Scientist: The target is the addiction module toxin RelE from the TACK group: MTFSKDKKGPSWISMRLFKVIVHRKVFKELSGLSPETKKRITEALKEMETNPFTGDIRPVKGLKGVFRRRVGDYGIFFTVLFEENNVVILYISHISRA

The starting minibinder is: NAKFTKKEVSEMVKKVREIRERVIKRLSPEQRKIVNRFVMKLMILQAAYNILMDEGDPDYEEQIKEVEKRIEKLFKEFLELIKQLQ

A model of the two together, with the target as the first chain:
């Protein structure tokens, strides 16, 4: 098993096509979260190695190329570099702060 | 304005997956890896396309066009690859 849950689907779909890049500032943001929230966000980041667009995702108005994935009361803000197969995690913030 | 619809992109990805299913057993392990990466990338681009299209907001029109261009390019490259493998 790679990072996918026990979903159906062929093993080639679980291919880790993307590298998830997390800046040091984002690691700092993670340390301020409850252990439970941190675990859920870490699991989400691992899923993004297979498919960046998994879960509850919307584009961010006014920020070209930026998407937000909702995890509980928090948003993971990221961009995807399709040519490099990189997902760049920009920041994590409480949903109410936008 | 978008060049494609969600249905048209879905049909492109469906076709790519059907072609993969027909050829995959006859391919070497290295060729399978290449073909699978193409199909996987197209499925991921479709997901991005659907998210942007579902907003229904003209502010995303440029981003939609960028994703469409990538889908079309990769689709054409996939078909050329399959042609060369036959």
């Amino acid at each position: 098993m790679t990072f996918s849950k026990d979903k159906k689907g062929p093993s080639w779909i679980s291919m880790r096509l993307f590298k998830v890049i997390v800046h040091r500032k984002v690691f700092k943001e993670l340390s301020g979260l409850s252990p439970e929230t941190k675990k859920r966000i870490t699991e989400a980041l691992k899923e993004m190695e297979t498919n960046p667009f998994t879960g509850d995702i919307r584009p961010v108005k006014g920020l070209k190329g930026v998407f937000r994935r909702r995890v509980g009361d928090y948003g993971i803000f990221f961009t995807v570099l399709f040519e490099e197969n990189n997902v760049v995690i920009l920041y994590i913030s409480h949903i109410s702060r936008a | 304005n978008a060049k494609f619809t969600k249905k048209e992109v879905s049909e492109m990805v469906k076709k790519v997956r059907e072609i993969r299913e027909r050829v995959i057993k006859r391919l070497s392990p290295e060729q399978r890896k290449i073909v699978n990466r193409f199909v996987m990338k197209l499925m991921i681009l479709q997901a991005a396309y659907n998210i942007l299209m579902d907003e229904g907001d003209p502010d995303y029109e440029e981003q939609i066009k960028e994703v469409e261009k990538r889908i079309e390019k990769l689709f054409k490259e996939f078909l050329e690859l399959i042609k060369q493998l036959q």

All structures and outcomes here are computed rather than measured, with each effect judged by comparing scores for predicted interfaces.

The first trial puts valine in place of the binder's Leu45 and glycine in place of Ala48. What do those helix 2 residues touch?

Colleague: They rest on target Phe82 and Phe53, respectively. Predicted binding is much weaker. Valine still reaches Phe82, but glycine hardly meets Phe53. Smaller side chains probably underfill this aromatic surface, and glycine may loosen the helix.

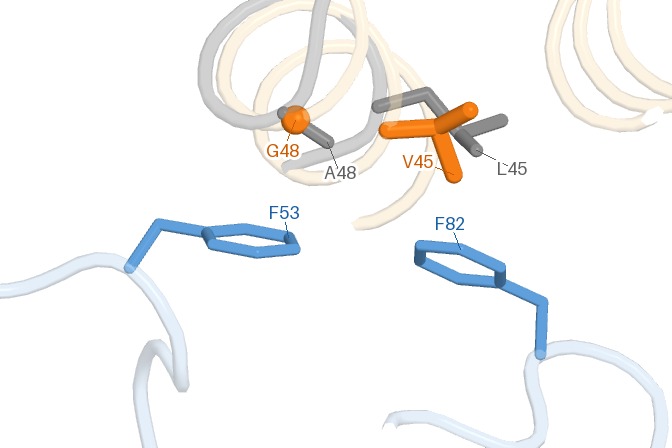
Val45 and Gly48 by target Phe53 and Phe82, with old side chains gray, new ones orange and target residues blue. Only one of the repeated predictions is pictured each time, with dashes for its possible hydrogen bonds; the description keeps to bonds found in a majority of the models.

Scientist: What about valine in place of Ala47 and tyrosine in place of Glu55?

Colleague: Ala47 touches target Phe53, while Glu55 forms a salt bridge with target Arg58. The pair ranks lower. Valine keeps its contact and tyrosine hydrogen-bonds to Arg58, perhaps a poor substitute for charge pairing.

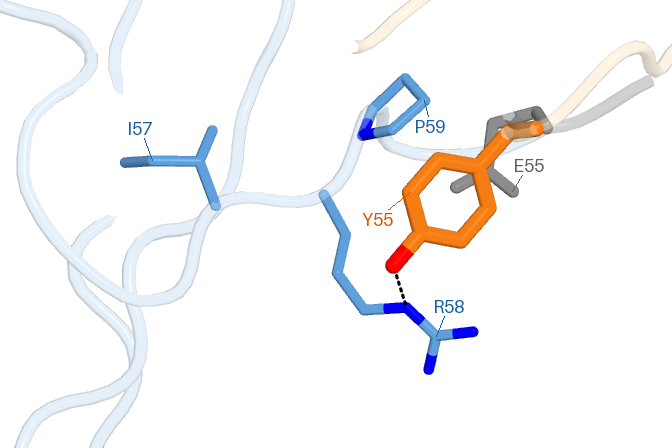
Tyrosine replacing Glu55, near target Ile57, Arg58 and Pro59.

Scientist: And glutamine in place of Arg17, with tyrosine in place of Val39?

Colleague: Arg17, in helix 1, grazes target Ile13, and Val39 lies against target Trp12. This is predicted to be deleterious. Glutamine finds no lasting partner and tyrosine stays on Trp12, though binder Met43 leaves it, possibly displaced by the ring.

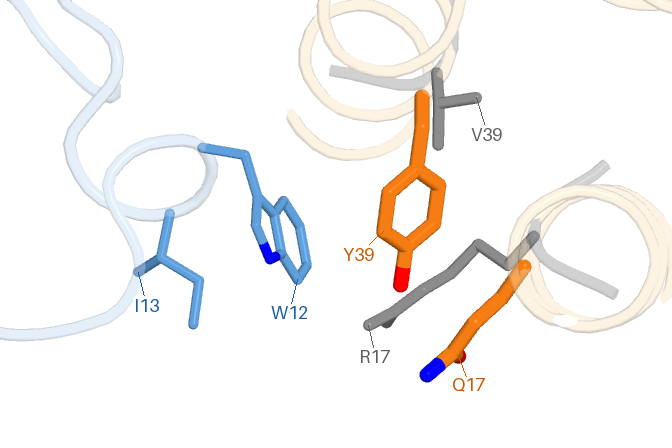
Gln17 and Tyr39 with target Trp12 and Ile13.

Scientist: Suppose we put leucine in place of Ile44 and valine in place of Ile51?

Colleague: Ile44 nestles among target Phe18, Asn51, Pro52 and Phe53, and Ile51 covers target Phe53, Ile57 and Phe67. The variant is far inferior by the score. Leucine trades Asn51 for Phe82, and valine loses Phe53 while meeting Arg58 and Pro59. Both remain hydrophobic, so shape seems to matter.

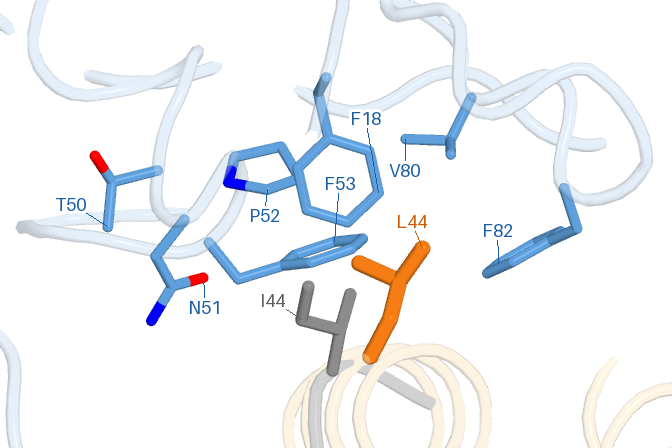
Leucine replacing Ile44, amid target Phe18, Pro52, Phe53 and Phe82.

Scientist: How about valine in place of Lys41 and asparagine in place of Glu55?

Colleague: Lys41 hydrogen-bonds to the target's Asn85 and Phe82 backbone, and Glu55 pairs with Arg58. A much weaker binder is expected. The pose shifts, leaving valine on target Met15 and Leu17 and asparagine on Pro59. The lost polar links may have held the helix in register.

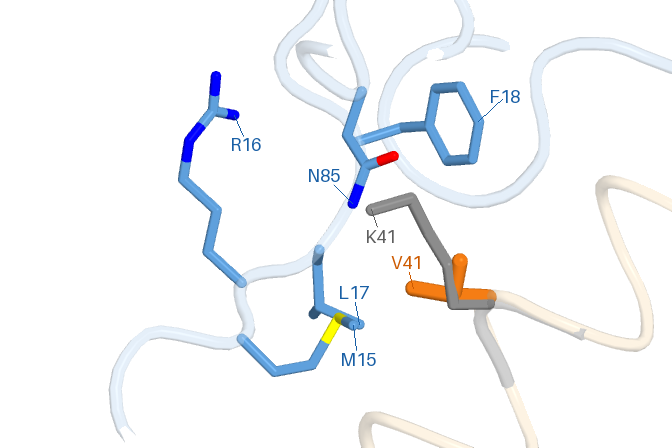
Valine replacing Lys41 near target Met15, Leu17 and Asn85, with the old binder overlaid on the new pose.

Scientist: In helix 3, what of leucine in place of Gln63 and valine in place of Glu66?

Colleague: Gln63 hydrogen-bonds to the backbone of target Gly65, and Glu66 pairs with target Lys64. This ranks far lower, and no reliable binding arrangement emerges. That loop presumably needs polar partners.

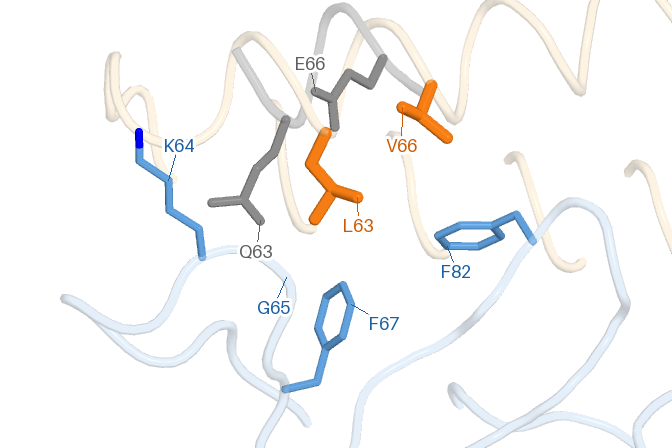
Leu63 and Val66 with target Lys64, Gly65, Phe67 and Phe82.

Scientist: Next comes valine in place of Ile44, with arginine in place of Lys73.

Colleague: Ile44 occupies the patch around target Phe18 and Phe53, while Lys73 has no regular partner. Predicted binding is stronger, and this becomes the working design. Valine keeps isoleucine's contacts, and arginine forms a salt bridge with target Glu83. That bridge may explain the gain, though neither mutation is tested alone.

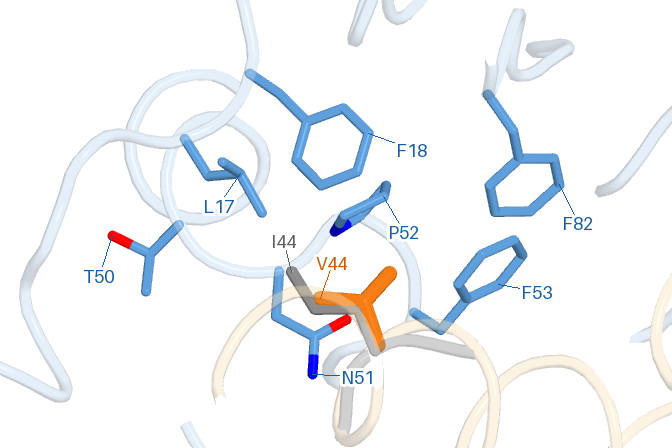
Valine replacing Ile44, among target Phe18, Asn51, Pro52 and Phe53.

Scientist: What follows from glutamate in place of Arg20 and tyrosine in place of Ala47?

Colleague: Arg20 leans on target Trp12, and Ala47 on Phe53. The result is inferior to the working design by the score. Tyrosine extends to target Thr54, but glutamate loses Trp12, as do binder Val39 and Met43. Looser packing there may outweigh the added contact.

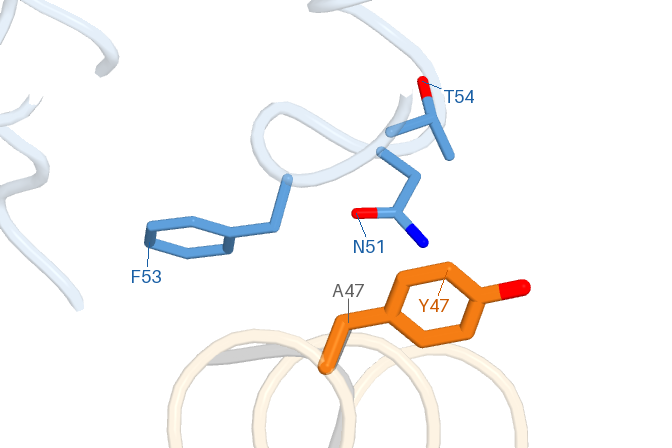
Tyrosine replacing Ala47, beside target Asn51, Phe53 and Thr54.

Scientist: And tyrosine in place of Arg70?

Colleague: Arg70 lies against target Phe82 and forms a salt bridge with Glu83. The mutation is predicted to be beneficial and joins the working design. Tyrosine touches both and hydrogen-bonds to Glu83. Its ring probably suits Phe82, while Arg73 still supplies the positive charge.

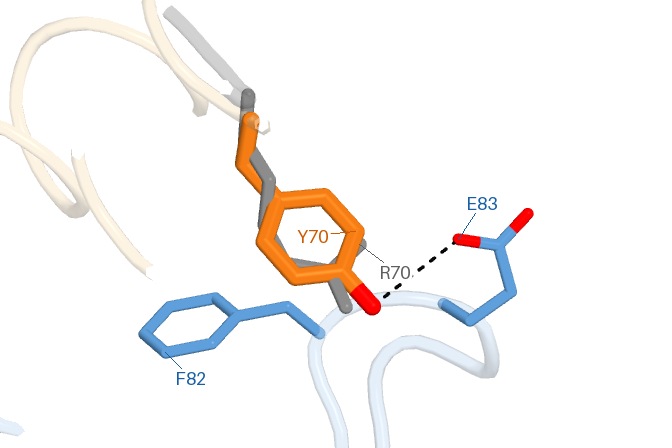
Tyrosine replacing Arg70, next to target Phe82 and Glu83.

Scientist: How do lysine in place of Arg37 and glutamine in place of Leu52 fare?

Colleague: Arg37 lies across target Met15 and Leu17, and Leu52 against target Pro59 and Phe67. Together the mutations rank much lower. Lysine preserves its contacts, but glutamine loses Pro59. A polar amide on that hydrophobic patch is the likelier cause.

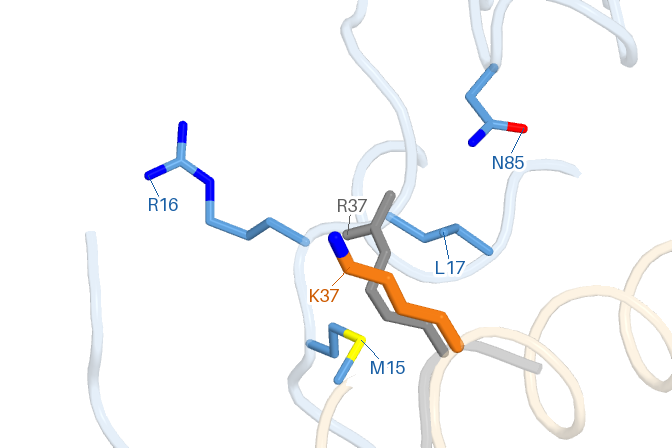
Lysine replacing Arg37, near target Met15, Arg16, Leu17 and Asn85.

Scientist: What about alanine in place of Val67 and methionine in place of Arg73?

Colleague: Val67 just brushes target Phe82, and Arg73 pairs with Glu83. This is expected to be a weaker binder. Neither replacement holds a target contact, and losing the salt bridge plausibly matters more.

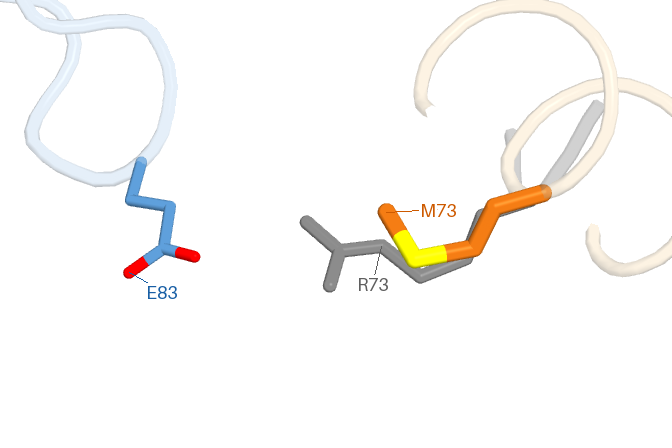
Methionine replacing Arg73, with target Glu83.

Scientist: Take leucine in place of Ala47 and tryptophan in place of Ile51.

Colleague: Both original residues touch target Phe53, and Ile51 also meets Ile57, Pro59 and Phe67. The pair is predicted to be strongly deleterious, leaving the binder's placement uncertain. The added bulk probably cannot fit.

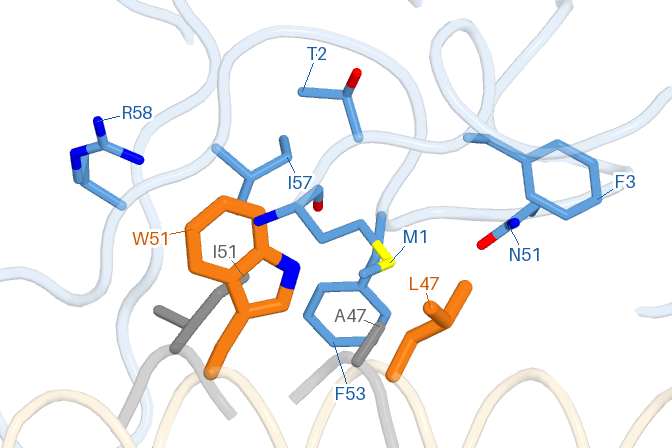
Leu47 and Trp51 with target residues including Phe53, Ile57 and Arg58.

Scientist: And glutamine in place of Val44?

Colleague: Val44 sits against target Phe18, Asn51, Pro52 and Phe53. Predicted binding is far weaker, with no trustworthy pose. Given leucine's earlier showing, this site appears to prefer a compact hydrophobic residue branched near the backbone.

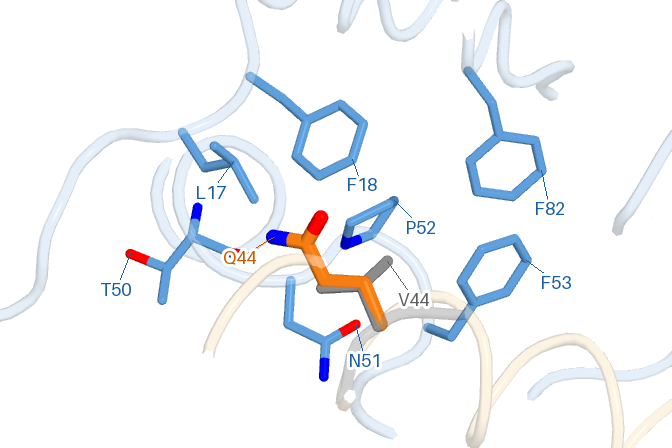
Glutamine replacing Val44 near target Phe18, Pro52 and Phe53, with the variant overlaid on the earlier pose.

Scientist: What does isoleucine in place of Ala48 do?

Colleague: Ala48 touches target Phe53. The variant ranks far lower, although isoleucine keeps that contact and adds Phe82. The contacts don't explain this, but crowding between the rings is possible.

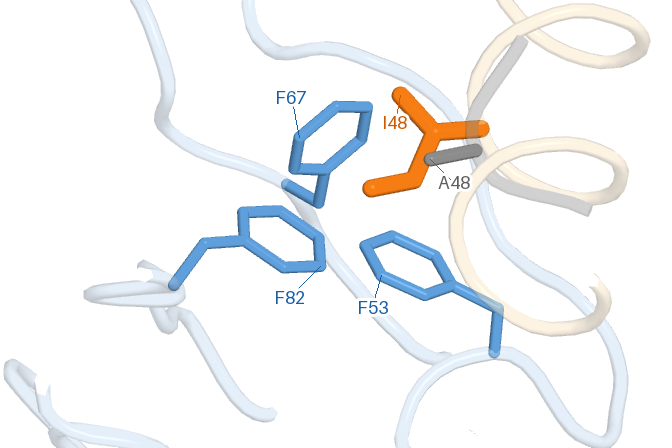
Isoleucine replacing Ala48, among target Phe53, Phe67 and Phe82.

Scientist: How about proline in place of Glu62 and valine in place of Gln63?

Colleague: Glu62 pairs with target Lys64, and Gln63 bonds to the Gly65 backbone. By the score, the variant is inferior. Proline scarcely reaches Lys64, and valine touches both residues without hydrogen bonding. The missing polar interactions likely contribute, and proline may disturb helix 3.

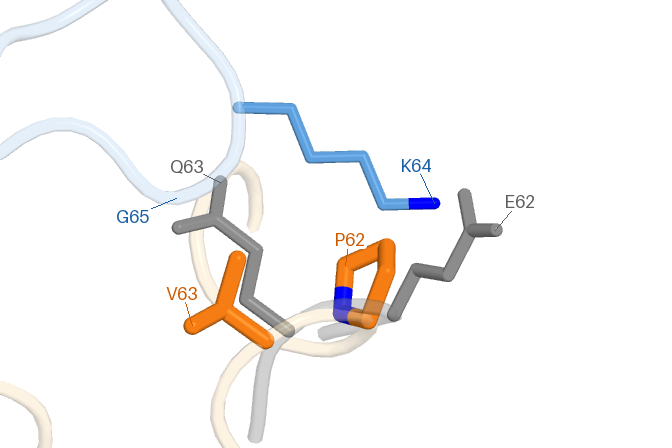
Pro62 and Val63 beside target Lys64 and Gly65.

Scientist: And asparagine in place of Arg37, with glutamine in place of Arg73?

Colleague: Arg37 covers target Met15 and Leu17, while Arg73 pairs with Glu83. Weaker binding is predicted. Asparagine retains its contacts, but glutamine loses Glu83, as methionine does, again suggesting that the salt bridge helps.

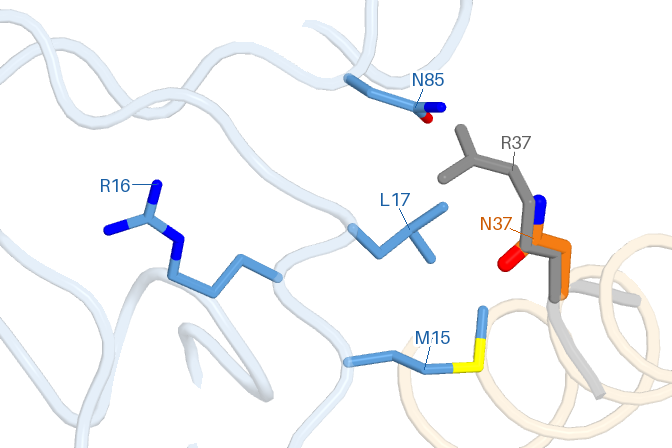
Asparagine replacing Arg37, near target Met15, Arg16, Leu17 and Asn85.

Scientist: What of tyrosine in place of Asn36?

Colleague: Asn36 only skims target Met15. The mutation is predicted to be about neutral, so the working design stands. Tyrosine settles on Met15 as binder Met40 leaves it, perhaps an even exchange.

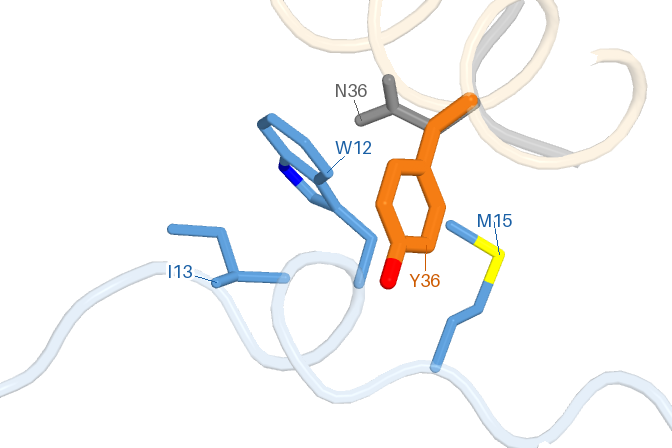
Tyrosine replacing Asn36, with target Trp12, Ile13 and Met15.

Scientist: And arginine in place of Glu62?

Colleague: Glu62 forms a salt bridge with target Lys64. This ranks lower. Arginine still touches Lys64, but brings like charges together, probably turning attraction into repulsion.

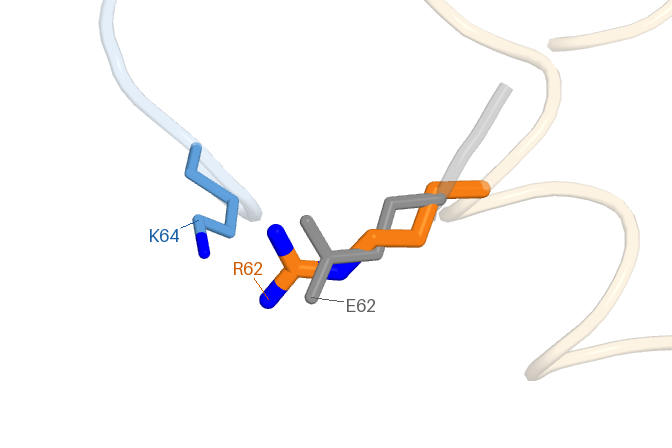
Arginine replacing Glu62, beside target Lys64.

Scientist: Which design is best overall?

Colleague: The one carrying Val44, Tyr70 and Arg73. It has a confidently predicted interface and ranks far above the start: NAKFTKKEVSEMVKKVREIRERVIKRLSPEQRKIVNRFVMKLMVLQAAYNILMDEGDPDYEEQIKEVEKYIERLFKEFLELIKQLQ

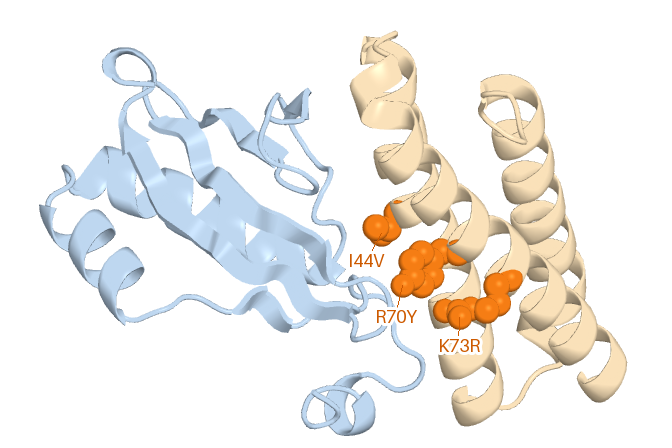
The final complex, with the target pale blue, the binder pale orange and side chains differing from the start as orange spheres.

Scientist: So what does this target want from a binder?

Colleague: The predictions favor a closely fitted hydrophobic face on helix 2. That means valine or isoleucine at 44 by target Phe18 and Phe53, alanines at 47 and 48 on Phe53, Leu45 on Phe82, and Ile51 and Leu52 over Pro59 and Phe67.

Around it they favor matched polar partners: binder Lys41 for target Asn85 and the Phe82 backbone, Glu55 for Arg58, Glu62 for Lys64, and Gln63 for the Gly65 backbone. Target Phe82 and Glu83 suit tyrosine at 70, with arginine at 73.

They disfavor a polar residue at 44, added bulk at 48, positive charge facing Lys64, and giving up those polar links. Many of these preferences come from paired mutations, so individual contributions remain uncertain.